An antibody Fv against a putative pre-16S rRNA nuclease

The target is a putative pre-16S rRNA nuclease, or possibly one domain of it, from a Candidatus Saccharibacteria bacterium. The site centres on a helix, the strand beside it and the loop joining them, with part of the C-terminal helix at one edge.

Target sequence: MTQREYILGIDYGAQRVGVAVAHEVARLPRPLQTLKNDGSLMQQLEVLVNQESVARIVVGVPRNMDGSSSEQSSACEAFANELGGRVDVPVQTFDETLSSVEAEAALKRIGKPYSKPDIDAMAASLILERYITEGANA

Starting heavy and light chains: VH: QVQLVQSGAEVKKPGASVKVSCKASGYNFTVRIIHWVRQAPGQRLEWMGWILPPNGATKYSQKFQGRVTITRDTSASTAYMELSSLRSEDTAVYYCAGGGYGRYPIWTFVYWGQGTLVTVSS VL: DIQMTQSPSTLSASVGDRVTITCRASQSIRTFLAWYQQKPGKAPKLLIYDASRLQSGVPSRFSGSGSGTEFTLTISSLQPDDFATYYCQQAYRSTTTFGQGTKVEIK

Backbone model:
């Protein structure tokens, strides 16, 4: 058995799915890639889980500023549950209020050229960063 | 507030089938996996399977594969578990269970139905 | 399937005692372990998830620890309400499994 040591972060969207990774010990999130949200998505994620030696998956669930749910929140939760039935690693959700504006700002601070899919992958990385930070404070 | 309410106790003969219902109320039945777990008298809890209500996808414990069928009625916010070819060893309390929201791993059971006793006797 | 083994099977204790229950997994489940309390005729109640996180509404005298294959549930000062059966569960795989249980009885 390949030892699984990575956390996969997911920013689920209607058209694109941003993916990031962080090693469970080093805990330094980085963007990985962005996938199209089409009929092959779940299969691609299954493959990615194995290729990146993933031990757990965190799916960001956006909440309104008051903590209430939205249509996007429900879509993210449904996706996380479906993914949990497809992969052989734990899946969990993480409530967050990140936006593409925050992810793009992070990319601008890096100062390298970037595309729209890069924003999605960066958003996943920021979700992982917040997840790790809040988990350490528990 | 999430509640899982199950159908009442049943008495069955060997070889029959039983179908137990689990009605969910609270936020968004169609988002979360519903699990079925049983407990024979004095025995450990035993996971039987789950259903993802939005699309009806299921996974079953290998022990129950071929005898258990889990379904849902989305309009009624209700999941069902049917166990066929009953034997006396199937006498147990049957529970439906659901995961919580947020940081819970999705296979951690936060919400439980009250249980349904199924007695299988000659 | 991942086998979950609890010890002891039965434990006699007095109010105020420190109680420790152990759970061993047949392979690493990292921290994906939950503890449940069950009283006769009732559904199980979640106490601890992710090995050490206390569920809302559970008294702080309950604590969990461990990772990998070895886990413990501790009750720092046993109360009358704590006489029950306790189960561990691996929440690591979708084919989740439970320990055989530990019954905590009055001495």

Residues are numbered sequentially along each chain, not by an antibody scheme. Every structure here is modelled, and every verdict on binding is a prediction rather than a measurement. Each variant is built on and compared with the parent, the best design so far.

Do heavy-chain V31I and I106F, with light-chain F32P, improve affinity? No, predicted affinity drops sharply. In the parent, heavy-chain Val31 rests on target Glu77, heavy-chain Ile106 on target Gly84 and Val91, and light-chain Phe32 on target Arg56 and Pro90. The variant cannot be placed reliably on the target. Three contact points change at once, so none can be singled out.

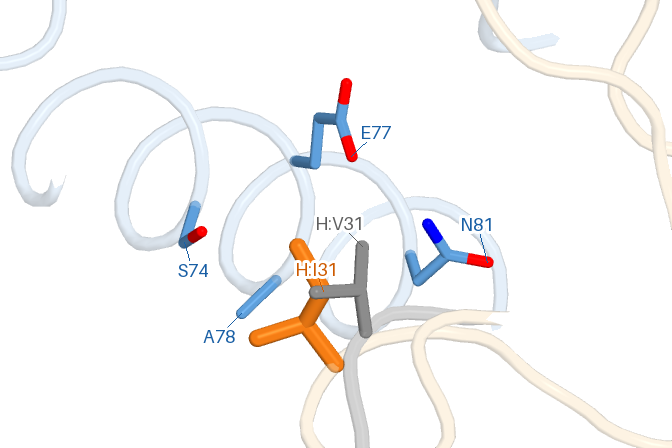
Heavy-chain V31I overlaid on the parent's pose near target Glu77 and Asn81, with the old side chain gray, the new one orange and target residues blue. The close-ups each come from a single predicted structure, whose polar contacts are dashed; the text goes by what most predictions agree on, which may be fewer bonds.

How should heavy-chain V31N with light-chain R93K rank against the parent? Below it, in predicted binding. Asn31, in CDR-H1, adds hydrogen bonds to target Glu77 and, through its backbone, Asn81. Lys93, in CDR-L3, keeps the salt bridge to target Asp88 but loses arginine's hydrogen bond to that residue's backbone. Arginine's broader charged group may suit this loop better, though either change could be responsible.

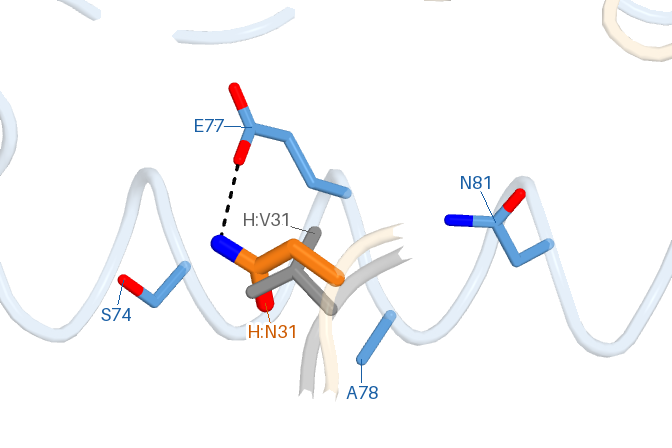
Heavy-chain V31N beside target Ser74, Glu77, Ala78 and Asn81.

Do heavy-chain N28S and Y104E, with light-chain R30Y, hurt binding? Yes, predicted binding suffers badly. Asn28 and Tyr104 only graze target Ser74 and Gln92, respectively, while Arg30 bonds to the backbone of target Arg4, pairs with Glu24 and lies against Ala55. No dependable pose emerges, so the cause stays open.

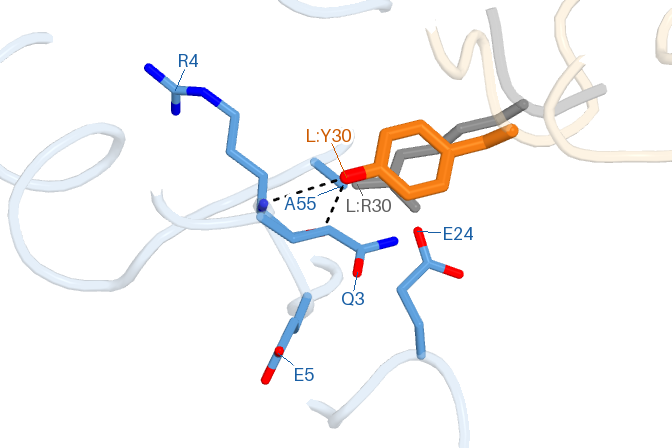
Light-chain R30Y near target Arg4, Glu24 and Ala55.

Can heavy-chain P105S with light-chain S94T be regarded as beneficial? Yes, the pair is predicted to be beneficial. Thr94 makes a hydrogen bond to target Asp88, where serine had no lasting contact. Ser105, like the proline, only brushes the target, but its CDR-H3 neighbours shift. Gly102 pairs backbone to backbone with target Thr93, and Arg103 gains a hydrogen bond to target Tyr131 and a salt bridge to Glu134, while Ile106 loses its packing on target Val91. Removing proline may let the loop settle differently, though the credit cannot be divided. Both changes enter the parent.

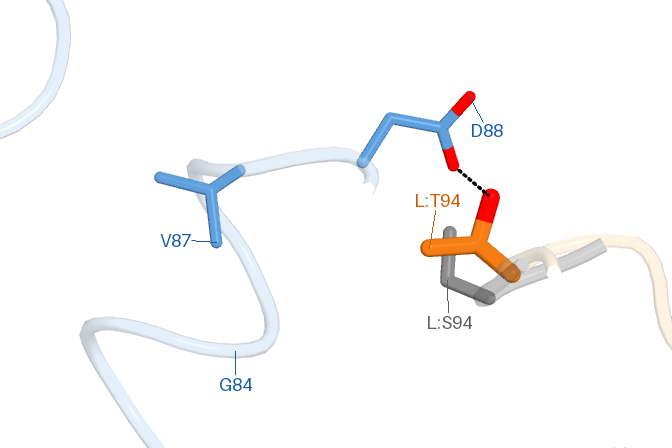
Light-chain S94T near target Gly84, Val87 and Asp88.

Is light-chain Y92F harmful or helpful? Harmful, according to the prediction. Both rings lie against target Pro90, so the contacts do not explain the loss of affinity that the model assigns to removing the hydroxyl.

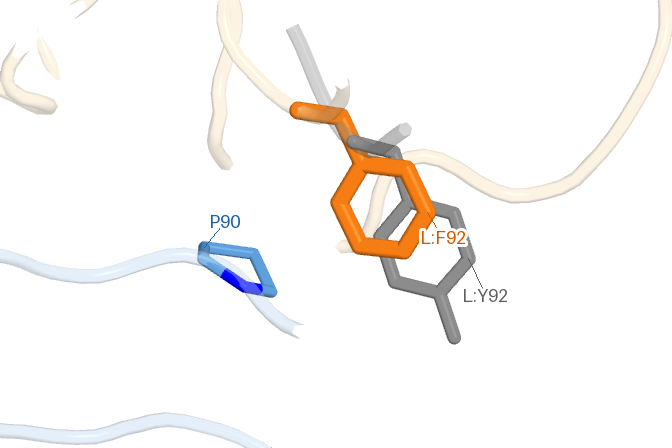
Light-chain Y92F beside target Pro90.

Do heavy-chain V31R, Y101K and Y104K improve affinity? No, computed affinity falls steeply. In the parent, Val31 sits against target Ser74, Glu77 and Ala78, Tyr101 also leans on Glu77, and Tyr104 skims Val91 and Gln92. Positive charges might seem to suit Glu77, yet the model finds no convincing placement. Crowded charges or the loss of two rings could be responsible.

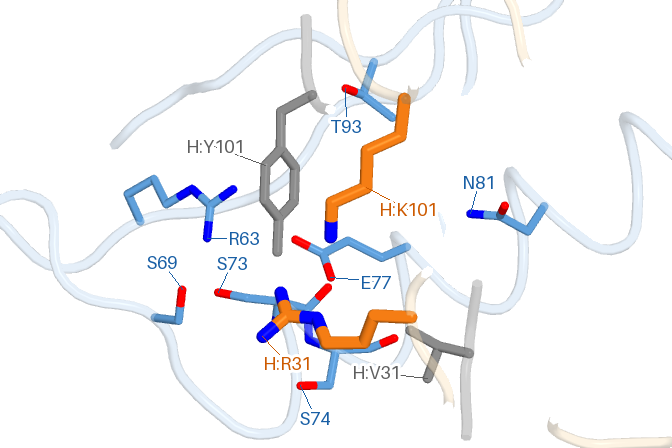
Heavy-chain V31R and Y101K overlaid on the parent's pose near target Arg63, Ser74 and Glu77.

Where should heavy-chain I106F alone rank against the parent? Far below it, in modelled binding. Isoleucine lies on target Gly84. Phenylalanine covers Gly85 too and makes a backbone hydrogen bond with target Val91, and heavy-chain Val31 gains one to target Asn81. However, heavy-chain Arg103 loses its salt bridge to target Glu134. Glycines allow a close approach to the helix, and a bulky ring there may displace the rest of CDR-H3.

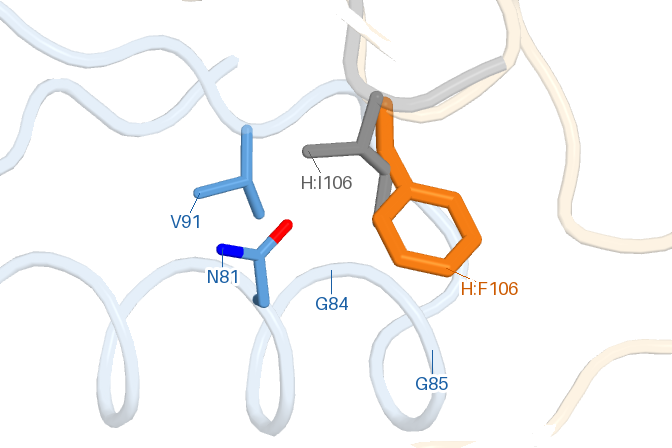
Heavy-chain I106F beside target Gly84, Gly85 and Val91.

Do heavy-chain R32L and light-chain F32V hurt binding? Yes, the predicted damage is large. Arg32 forms a salt bridge with target Glu77 and touches Asn81, while Phe32 spans target Arg56 and Pro90. The variant has no trustworthy pose. Leucine cannot supply the charge, nor valine the broad flat face, and either loss may matter.

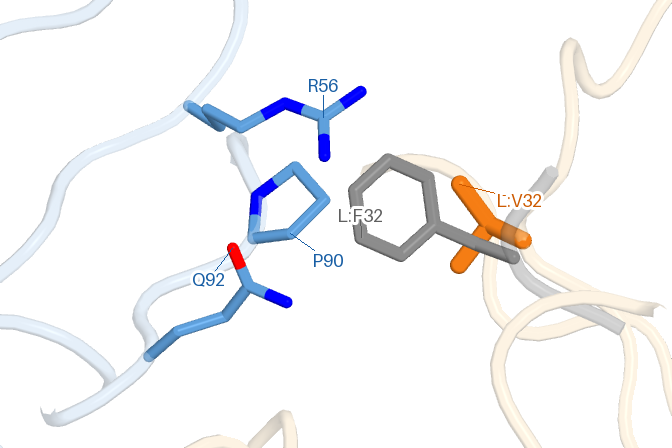
Light-chain F32V overlaid on the parent's pose near target Arg56, Pro90 and Gln92.

Can heavy-chain R103I with light-chain R53W be considered beneficial? No, the pair is predicted to be highly detrimental. Arg103 engages target Gln92, Tyr131 and Glu134, while Arg53, in CDR-L2, just reaches target Gly135 and Ala138. The variant docks differently, with Ile103 against target Pro29, Arg30, Pro31, Ile110 and Met122, and Trp53 against target Lys112 and Pro113. These new contacts apparently do not make up for the original arrangement.

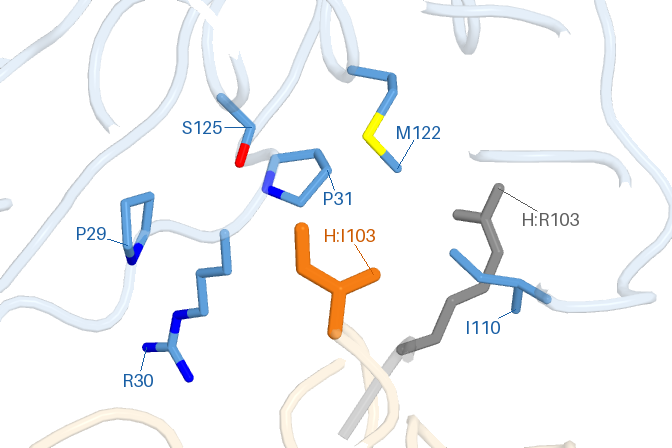
Heavy-chain R103I near target Pro29, Pro31, Ile110 and Met122, with the parent overlaid on the variant's pose.

Is light-chain R53N harmful or helpful? Harmful, the model suggests. The shorter asparagine loses arginine's faint contact with the target's C-terminal end, and the salt bridge between heavy-chain Arg103 and target Glu134 also disappears. A marginal residue may thus help position others.

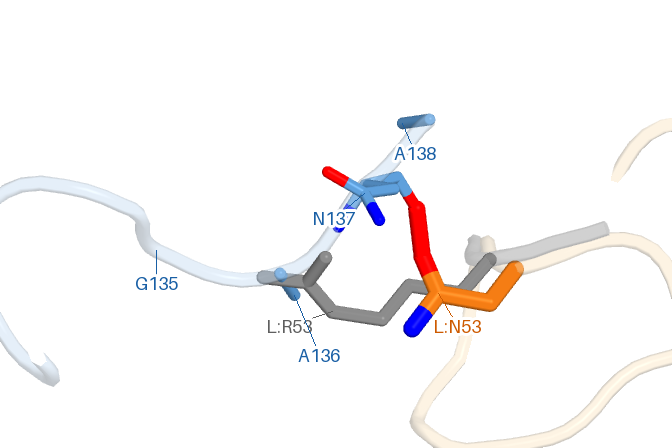
Light-chain R53N near target Gly135 and Ala138.

Does heavy-chain R103V improve affinity? No, expected affinity drops greatly. Arginine bonds through its backbone to target Gln92, packs against and hydrogen-bonds with Tyr131, and pairs with Glu134. With valine, no reliable pose remains. Valine lacks both reach and charge, and its branching next to the backbone may also restrict the loop.

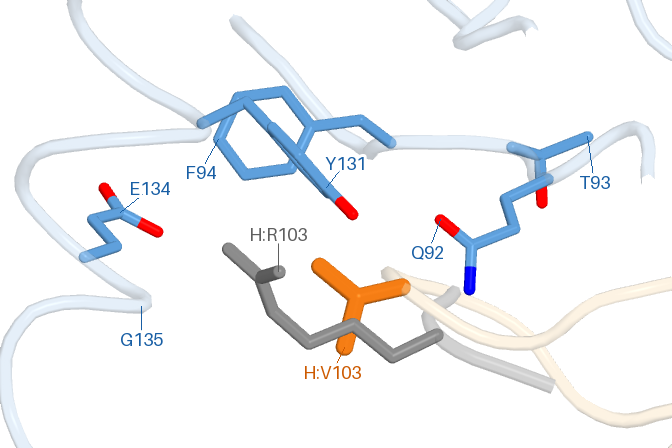
Heavy-chain R103V near target Gln92, Tyr131 and Glu134.

How should heavy-chain Y101E and R103G, with light-chain T94S, rank against the parent? About level in predicted binding, so the parent stays. Glu101 gains a salt bridge to target Arg63 but sits near the like-charged Glu77, which tyrosine packed against. Gly103 gives up arginine's contacts and bonds through its backbone to target Thr93, while heavy-chain Gly102 loses its backbone pairing there. Ser94 loses the hydrogen bond to target Asp88. Arg103 is therefore replaceable in this combination, perhaps because flexible glycine can follow the strand where valine cannot, or because Glu101 compensates.

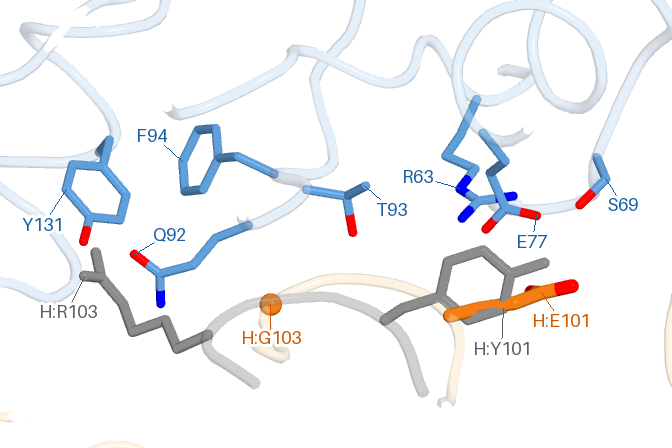
Heavy-chain R103G and Y101E near target Arg63, Glu77, Thr93 and Tyr131.

Do heavy-chain V31A, L52F and A57K hurt binding? No, they are predicted to help. Ala31 stays against target Glu77 and Ala78, leaves Ser74 and gains a backbone hydrogen bond to Asn81. In CDR-H2, Phe52 adds target Ala78 to leucine's contacts with Asn81 and Glu82, and Lys57 just reaches target Gly85 and Arg86, where alanine made no steady contact. A smaller residue beside a broader ring may fit the helix more closely, though no change is tested alone. All three enter the parent.

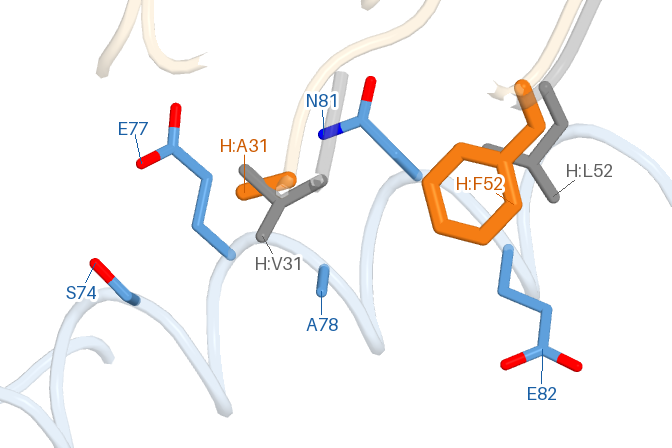
Heavy-chain V31A and L52F beside target Glu77, Ala78, Asn81 and Glu82.

Can heavy-chain F52Y with R103K be regarded as beneficial? No, the predicted effect is severely detrimental. Both changes look conservative, yet the model cannot settle on a pose. The added hydroxyl may not fit where Phe52 meets the target helix, or lysine may fail to mimic arginine against target Tyr131 and Glu134.

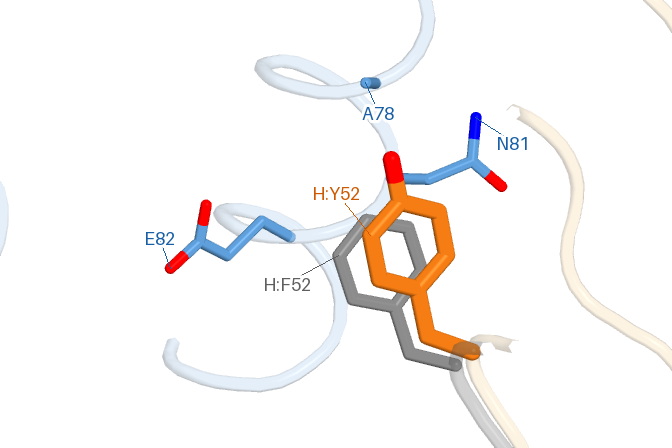
Heavy-chain F52Y overlaid on the parent's pose near target Ala78, Asn81 and Glu82.

Is light-chain R30S harmful or helpful? Helpful, by the model's estimate. Serine trades arginine's contacts with target Arg4, Glu24 and Ala55 for a hydrogen bond to target Arg56. In the heavy chain, Tyr101 moves from target Glu77 to Arg63, Tyr104 gains backbone pairing with target Thr93, and Asn28 loses a hydrogen bond to target Ser74. A small neutral residue may suit the neighbourhood of Arg56 and let the Fv reseat. The change is kept.

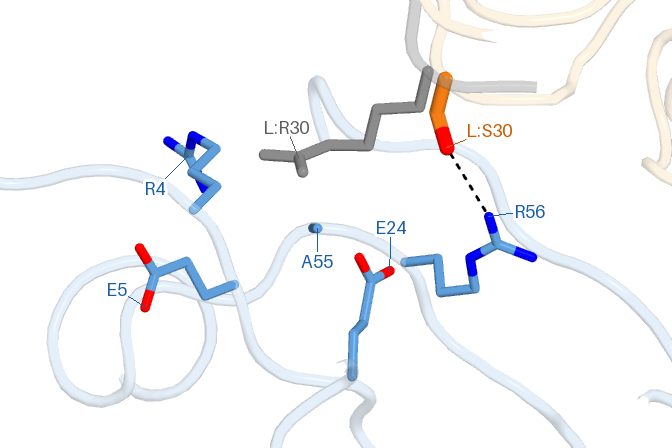
Light-chain R30S near target Arg4, Glu24 and Arg56.

This variant is the best overall, with a confidently modelled interface and far better predicted binding than the start. It carries heavy-chain V31A, L52F, A57K and P105S, and light-chain R30S and S94T.

Final sequences: VH: QVQLVQSGAEVKKPGASVKVSCKASGYNFTARIIHWVRQAPGQRLEWMGWIFPPNGKTKYSQKFQGRVTITRDTSASTAYMELSSLRSEDTAVYYCAGGGYGRYSIWTFVYWGQGTLVTVSS VL: DIQMTQSPSTLSASVGDRVTITCRASQSISTFLAWYQQKPGKAPKLLIYDASRLQSGVPSRFSGSGSGTEFTLTISSLQPDDFATYYCQQAYRTTTTFGQGTKVEIK

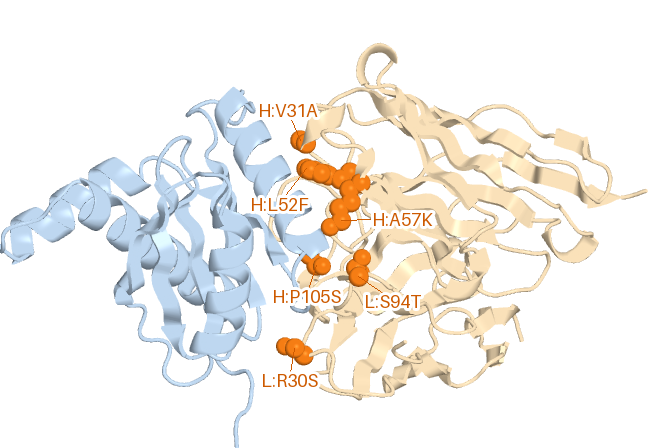
The final complex, with the target pale blue, the binder pale orange and side chains that differ from the start as orange spheres.

Along the target helix, the predictions favor close-fitting heavy-chain residues: small Ala31 and aromatic Phe52 around target Ala78, Arg32 paired with target Glu77, Ile33 at target Asn81, and Trp50, Ile106 and Trp107 over target Gly84 and Gly85. They favor CDR-H3 backbone bonds to target Val91 and Thr93, with heavy-chain Arg103 reaching target Tyr131 and Glu134.

In the light chain, they favor small polar Ser30 at target Arg56, the Phe32 and Tyr92 rings on target Pro90, Arg93 at target Asp88, and Arg53 left in place. The clearest changes to avoid, each tested alone, are heavy-chain I106F and R103V, followed by light-chain Y92F and R53N. Preferences drawn from combined changes are less certain, and extra contacts alone do not ensure better predicted binding.